Editing a minibinder against a Micrococcales flavin reductase family protein

The target was a flavin reductase family protein from Micrococcales: MSATLLESQSFERATFTPQLLRSAFGCFPSGVVAVCAEVDGVSEVLIASSFVTVSLEPPLVAIFPQTTSQTWPRLARAERLGVSILSEQQAGLARSMSARTGDRFADANVTRSDGGALLVDGASVWMEVSLESSSPAGDHEFVLLGIERVTVHEAEPTVFHSSKFRQLIDLHS

The starting binder was this: SESYVDRMMDRMREVIQELKAQGKAENEEYIRQLEAILQELEEYDGDFAYMLASGLFNKFDKILEKVNQ

Folding the sequences together gives this model.
């Protein structure tokens, strides 16, 4: 009887609850980025904590918008996007730029590039980027962005951890 | 299609209606807390609501644990 051998080669997936995954994911601290562009004369912005650096050569970063995002399909049409790593003083701006109604840019000063990228004044880092590729990643998209220009400012970044905006302090204090 | 956040918000609305139907005074604070969570999630677009959701839904889960005791 060889059925036992075949069964011994199958592996059961661990059982996950959504609650366990949310808790685990929240333990990983991140920055917060504003992804902005002017598209068809309209200023668009997406606030995200799912941002990673990918490569130095070629220079690449990634973001992971939800497949249900209403904003990302519009931003994805831009020739150039601005990615601003928000500073420790910009948690309030992150919230206002995400408001469902009203002018999301009312409290933001932005710098516009020739290609329509919008860069948030006061951010820790400006990256002018273009779309390299987009592919499915579960209930999100894996979006690879090529960096065209970078400016590093002196402002300290905000940190997002456990669904809260936090500040950095040095460990030696 | 309906997002994960939308499904969780719908579940919270169902729990609020169940608690209201019970009519217990002890549920009033739970109802207020759940309504505050919904209001915060409804204030923002779906992208930012998702970003906030892990902390807010953990609060929802803790309320459910207490309600079901």
């Amino acid at each position: 009887m060889s059925a036992t051998l075949l069964e011994s080669q199958s592996f059961e997936r661990a059982t996950f609850t959504p609650q366990l995954l949310r808790s685990a994911f929240g333990c990983f601290p991140s920055g917060v980025v504003a992804v902005c562009a002017e598209v068809d004369g309209v200023s668009e912005v997406l606030i995200a904590s799912s941002f990673v650096t990918v490569s130095l050569e070629p220079p690449l970063v990634a973001i992971f918008p939800q497949t249900t995002s209403q904003t990302w399909p519009r931003l994805a049409r831009a020739e150039r996007l601005g990615v601003s790593i928000l500073s420790e003083q910009q948690a309030g701006l992150a919230r206002s730029m995400s408001a469902r109604t009203g002018d999301r840019f009312a409290d933001a000063n932005v710098t516009r590039s020739d290609g329509g990228a919008l860069l948030v004044d006061g951010a820790s880092v400006w990256m002018e980027v273009s779309l390299e590729s987009s592919s499915p990643a579960g209930d999100h998209e894996f979006v690879l962005l090529g960096i065209e220009r970078v400016t590093v400012h002196e402002a300290e970044p905000t940190v997002f951890h456990s669904s809260k905006f936090r500040q950095l302090i040095d460990l030696h204090s | 299609s309906e997002s994960y956040v939308d499904r969780m918000m719908d579940r919270m609305r169902e729990v609020i209606q169940e608690l209201k139907a019970q009519g217990k005074a002890e549920n009033e604070e739970y109802i207020r807390q759940l309504e505050a969570i919904l209001q915060e999630l409804e204030e923002y677009d779906g992208d930012f609501a998702y970003m906030l959701a892990s902390g807010l839904f953990n609060k929802f889960d803790k309320i459910l644990e207490k309600v079901n005791q």

Every structure and outcome here is a computed prediction, and none was measured.

The first candidate was E40S+D45N+Y50L. With these edits, the binder was predicted to fall far behind the working design, at this point the starting sequence. The binder's E40 and D45 had formed salt bridges with the target's R95 and R104, and its Y50 had rested against the target's Q66 and H140. Two charges and an aromatic ring went at once. The model could not place the variant reliably, so no single edit could be blamed.

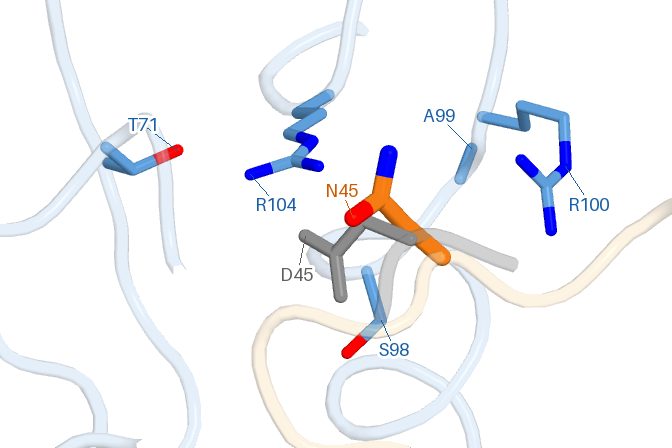
D45N near the target's S98, R100 and R104, with the old side chain gray, the new one orange and target residues blue. The close-ups each come from a single predicted structure, whose polar contacts are dashed; the text follows the consensus of the predictions, so the two can differ.

Next came M8H+E40Q+M51L. The predicted verdict was an equivalent binder, and the working design stayed. H8, in the first helix, made no lasting contact, and Q40 gave up the salt bridge to the target's R95, which suggested that bridge was dispensable. In the third helix, leucine kept methionine's contacts with the target's A48, S49 and F160, though not V32 and I47. A shorter hydrophobic side chain seemed acceptable there.

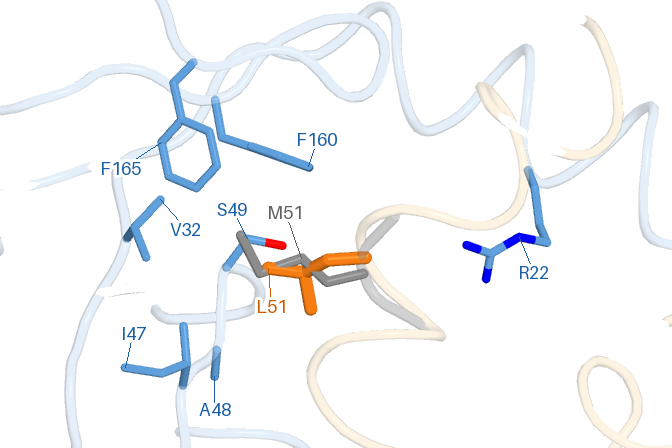
M51L among the target's V32, I47, A48, S49 and F160.

We then looked at Y44Q+D45F+G46H. The prediction was much weaker binding, with no dependable pose. These residues span the loop leading into the binder's third helix. Y44 had lain against the target's R95 and S98, D45 had paired with its R104, and the G46 backbone had hydrogen-bonded to its Q66. Losing a ring and a charge while adding bulk may have disrupted this closely fitted turn.

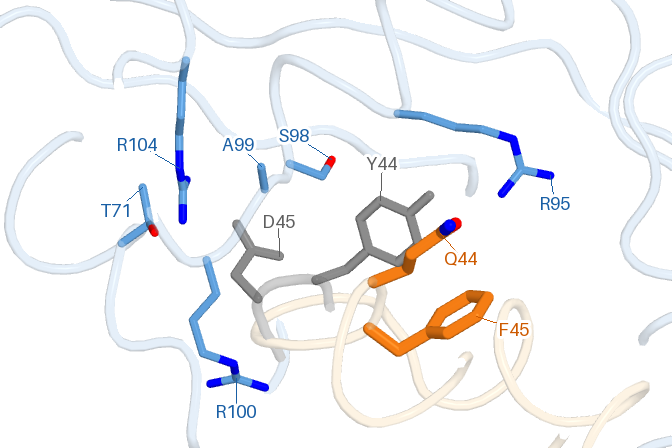
D45F and Y44Q laid onto the earlier design's pose, near the target's R95, S98, R100 and R104.

With D45Y+G46N+L52H, the binder was expected to underperform the working design badly. Again no clear pose emerged. The charge facing the target's R104 was gone, and L52, at the fringe of the target's R95 and S163, had become more polar. Asparagine, phenylalanine and tyrosine at binder position 45 had now all accompanied large losses, pointing to a need for aspartate, though none was tested alone.

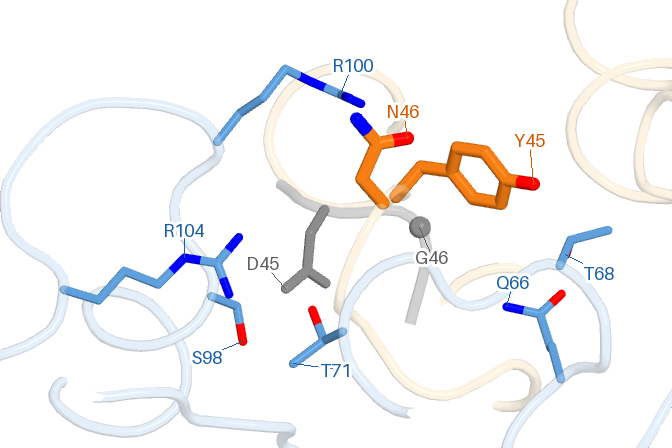
D45Y and G46N laid onto the earlier design's pose, near the target's Q66, T68, S98 and R104.

For Y4E+M51F+S54W, the computed verdict was an impaired binder. In the first helix, E4 formed a salt bridge with the target's R22 but lost tyrosine's packing against P18 and R22. F51 touched only the target's F160, whereas methionine had also reached V32, I47, A48 and S49. W54 leaned on the target's R22 and F25 but gave up serine's hydrogen bond to S163. The rigid rings may have kept the third helix from settling in.

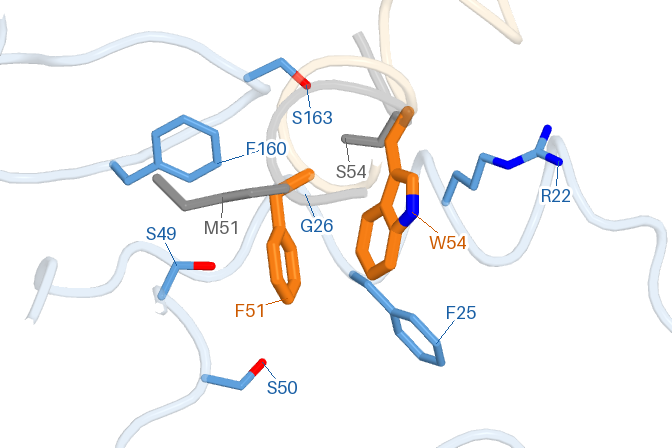
M51F and S54W near the target's R22, F25, S49, F160 and S163.

Y44W+S54L+D61S came next, and was predicted to reduce binding sharply. The edits enlarged the ring beside the target's R95 and S98, replaced the hydroxyl that bonded to its S163, and removed a salt bridge to its R22. Crowding was a possible cause, but without a trustworthy pose the contacts could not settle it.

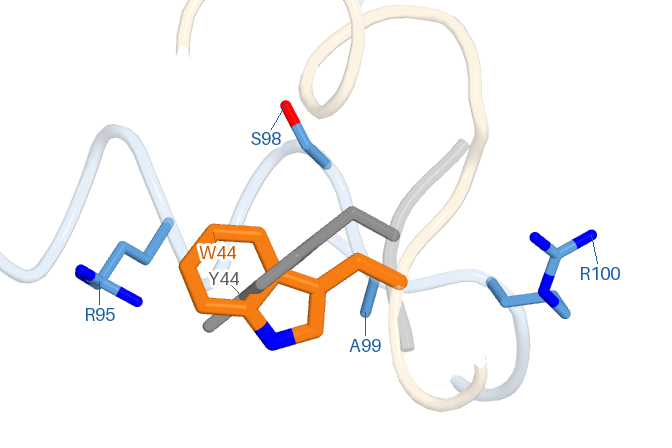
Y44W beside the target's R95, S98, A99 and R100.

With G46D+S54G+F57Q, the binder was predicted to outbind the working design, and it took over that role. At the start of the third helix, D46 kept the backbone hydrogen bond to the target's Q66, added contact with S69 and Q70, and bonded to the Q70 backbone. Aspartate also generally suits the beginning of a helix. G54 only grazed the target, while Q57 lay against the target's Q19, where phenylalanine had lain against R22. The binder's Y50 backbone now bonded to that arginine, and its Y44 to the target's R95. Less bulk may have let the helix sit more snugly, although the three edits shared the credit.

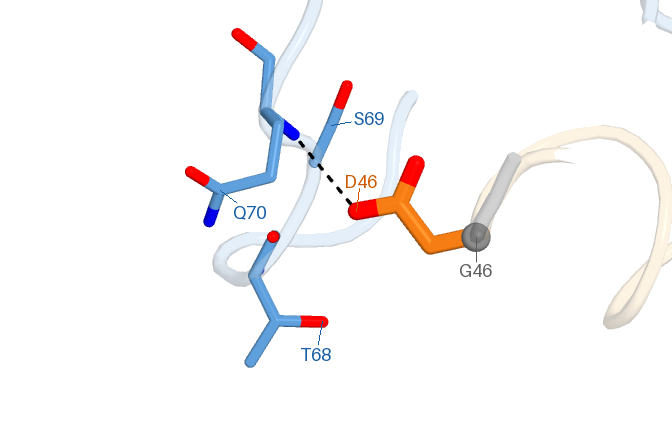
G46D beside the target's T68, S69 and Q70.

The following candidate was E42D+M51K+G55Q. Its predicted verdict was a severely impaired binder, with no convincing placement. Lysine brought a charge to where M51 had nestled among the target's mostly nonpolar V32, I47, A48 and F160, and burying a charge is usually costly. Glutamine added bulk where the G55 backbone had bonded to the target's S163. Either seemed a likelier cause than shortening E42, which had held the target's R100 through its backbone.

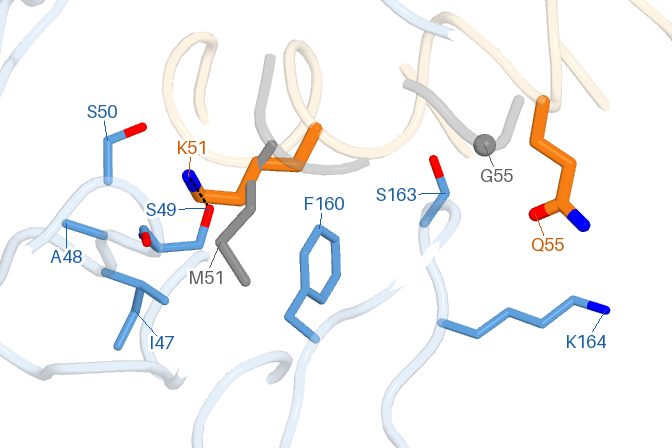
M51K and G55Q near the target's I47, A48, F160 and S163.

We turned to E40M+E42D+L56P, which was predicted to leave binding essentially unchanged and was not kept. D42 retained the backbone bond to the target's R100 and added a salt bridge, so it was probably not behind the previous loss. M40 dropped the bridge to the target's R95, and P56 dropped leucine's contacts with its S163. Gains and losses may have cancelled, or these contacts may have mattered little.

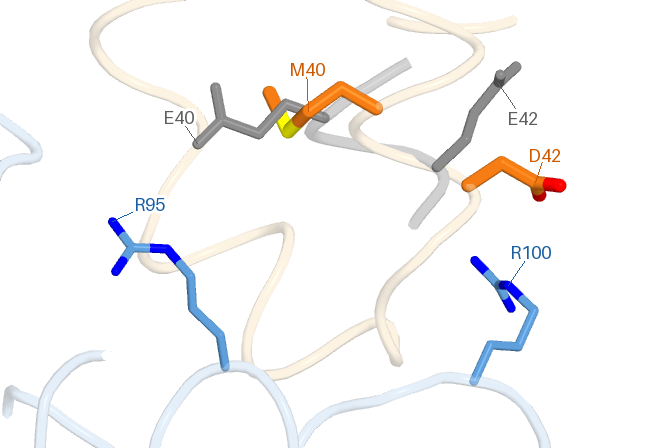
E42D and E40M near the target's R95 and R100.

With Y44Q+D46Y+G55S, the binder was expected to trail the working design. Q44 still touched the target's S98 and R100 but lost tyrosine's packing and hydrogen bond with R95, a plausible cost since aromatic rings sit well against arginine. Y46 lost contact with the target's S69 and the bond to its Q70 backbone. S55 kept its own backbone bond to the target's S163, but the binder's L52 lost hold of both S163 and F160.

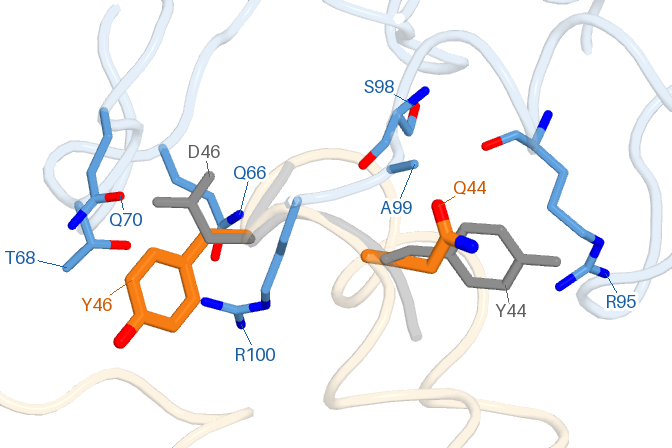
Y44Q and D46Y near the target's Q66, Q70, R95 and S98.

For A53S+N58T+D61N, the predicted verdict was an improved binder, and it became the working design. All three old residues, along the third helix, had only brushed the target. Now S53 hydrogen-bonded to the target's R22 and T58 to its S23, while N61 stayed at the margin of Q19 and S23. The binder's Q57 also gained contact with R22. Small hydroxyl side chains seemed to suit this polar target helix, adding bonds without crowding, though no edit was isolated.

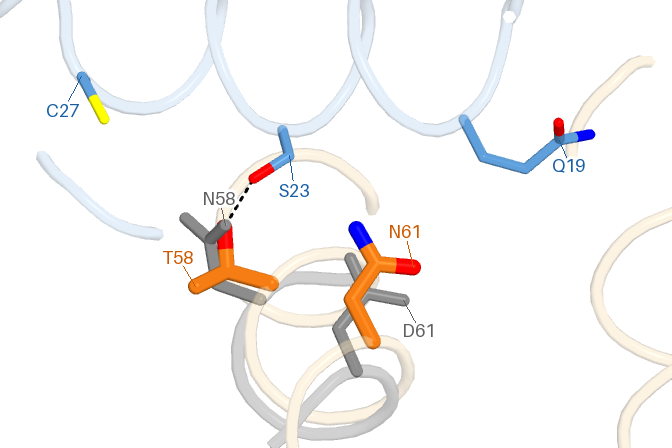
N58T and D61N near the target's Q19 and S23.

We looked next at E42Y+G55H+Q57A, and the prediction was reduced binding. Y42 kept the backbone bond to the target's R100 and packed against it. H55 pressed on the target's S162 and S163 but lost glycine's backbone bond to S163, and A57 kept the target's R22 but no longer reached Q19. The added packing apparently did not make up for what was lost.

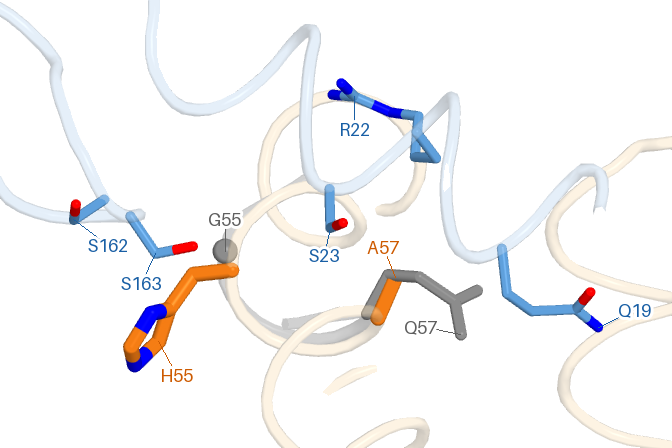
Q57A and G55H near the target's Q19, R22, S162 and S163.

With R11H+E28K+E43Q, the binder was predicted to track the working design closely, and the edits were set aside. Binder positions 11 and 28 had no stable contact before or after. Position 43 bonded to the target's R100 backbone to backbone, which glutamine did just as well. The binder's D46 traded its contacts with the target's S69 and Q70 for hydrogen bonds to Q66 and T68, so its exact partners seemed flexible.

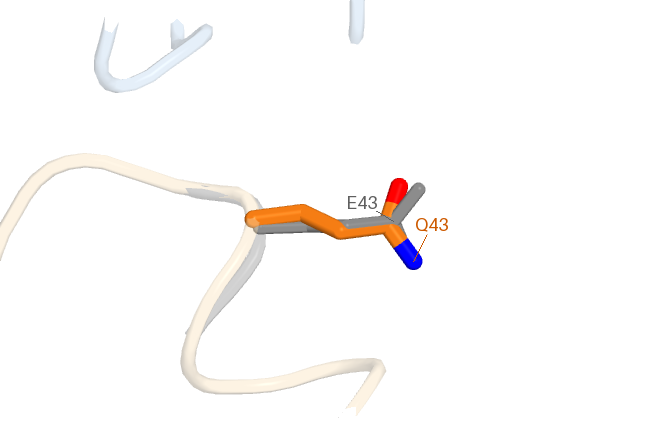
E43Q, with no target residue close enough to be drawn.

Then came F48I+L52D+G54D. The computed verdict was a greatly impaired binder, which the model could not seat with confidence. F48 had fitted among the target's I47, R95, S98 and F165, and L52 had rested on its F160. The edits shrank the first, charged the second, and put another charge where glycine had left room near the target's R22, S23 and G26. Any of these could have spoiled the fit.

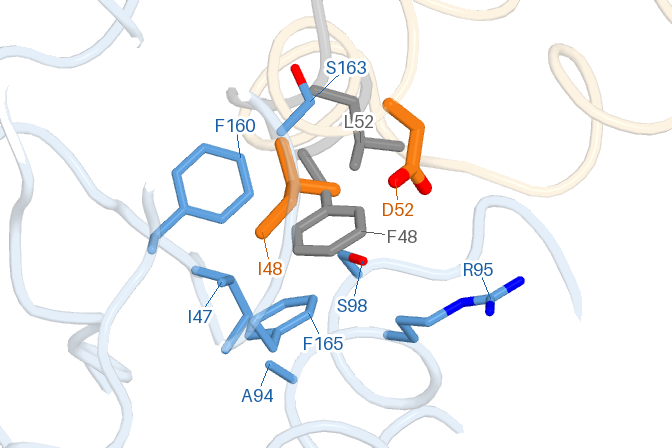
F48I and L52D near the target's I47, R95, F160 and F165.

D6E+Q17A+E65R was predicted to make no real difference to binding, and the working design stood. None of these positions, in the first and third helices, held the target before or after. The binder's D46 again let go of the target's S69 and Q70 while gaining a bond to Q66, at no evident cost.

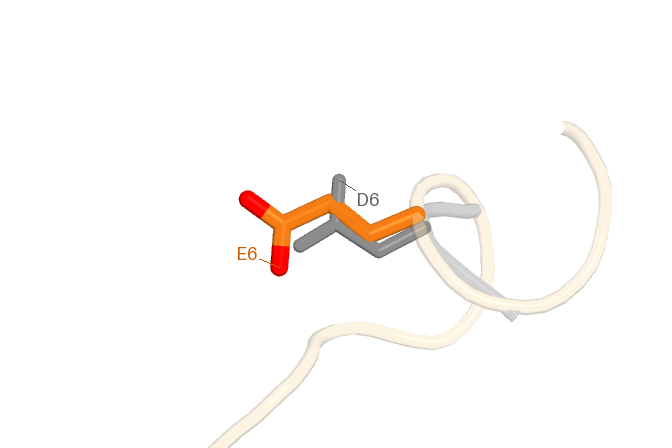
D6E, with no target residue close enough to be drawn.

With Y4M+E43L+Q57S, the binder was expected to underperform the working design. M4 kept tyrosine's contacts with the target's P18 and R22, and L43 kept the backbone bond to its R100. S57 still touched the target's Q19 but exchanged R22 for S23, and the binder's L52 slipped off the target's F160. These modest shifts did not clearly explain the loss.

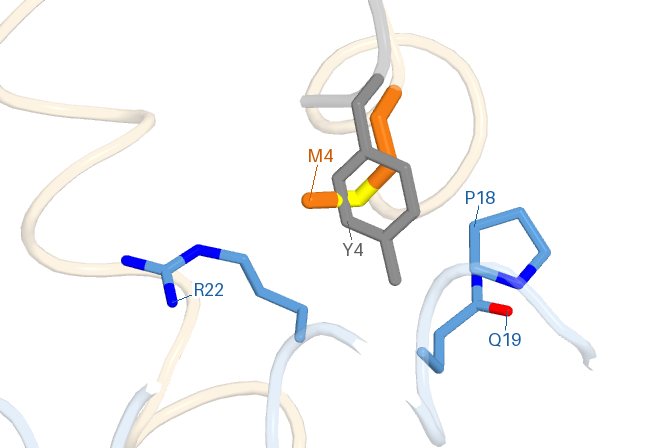
Y4M beside the target's P18, Q19 and R22.

For L52F+S53N+G55H, the predicted verdict was a much poorer binder. F52 lay against the target's R95, abandoning leucine's contacts with F160 and S163. N53 lost serine's hydrogen bond to the target's R22, and H55 lost glycine's bond to its S163. All three side chains had grown, suggesting that this stretch of helix had little room to spare.

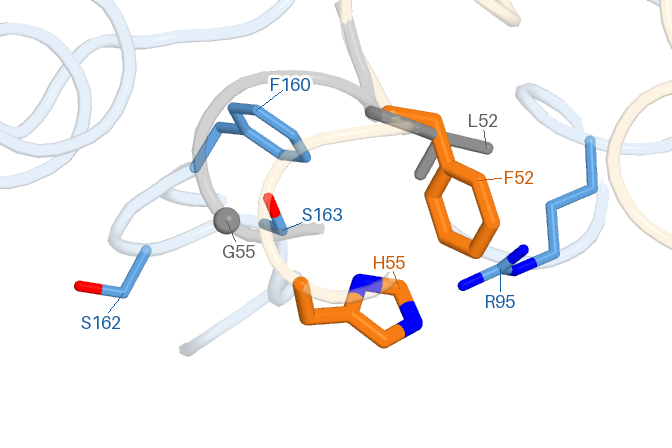
L52F and G55H near the target's R95, F160, S162 and S163.

The best design overall carried G46D+S54G+F57Q and A53S+N58T+D61N. It had a confidently modelled interface and was predicted to bind far better than the start: SESYVDRMMDRMREVIQELKAQGKAENEEYIRQLEAILQELEEYDDDFAYMLSGGLQTKFNKILEKVNQ

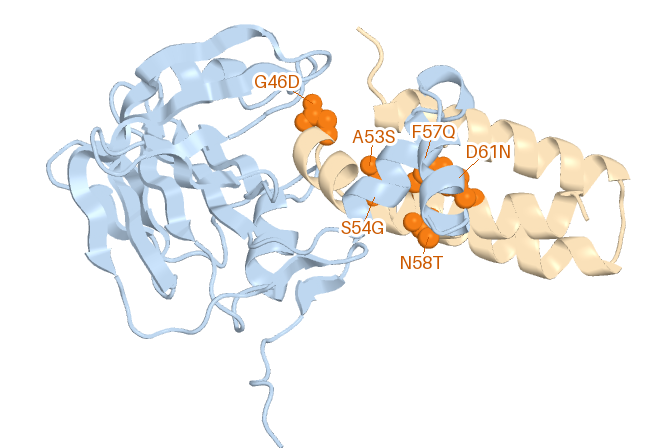
The whole final complex, with the target pale blue, the binder pale orange and side chains that differ from the start as orange spheres.

So what did this target want? Because edits came in groups, each preference is an inference. The predictions favored a hydrophobic center on the binder's third helix: phenylalanine at 48 against the target's I47 and F165, methionine or perhaps leucine at 51 against its A48 and F160, and leucine at 52. Beside these, the binder's Y50 lay against the target's R22, Q66 and H140. Around the preceding loop, they favored tyrosine at 44 against the target's R95, aspartate at 45 facing its R104, and aspartate at 46 near its Q66 to Q70 stretch.

Farther along the helix, the predictions favored glycine at 54 and 55, serine at 53 and threonine at 58 to bond with the target's R22 and S23, and glutamine at 57 against its Q19 and R22. Tyrosine at binder position 4 also looked worth keeping, while the salt bridges from positions 40 and 61 seemed optional. They argued against charges at 51 or 52, larger rings in that center, added bulk at 53 to 55, and giving up Y44 or D45.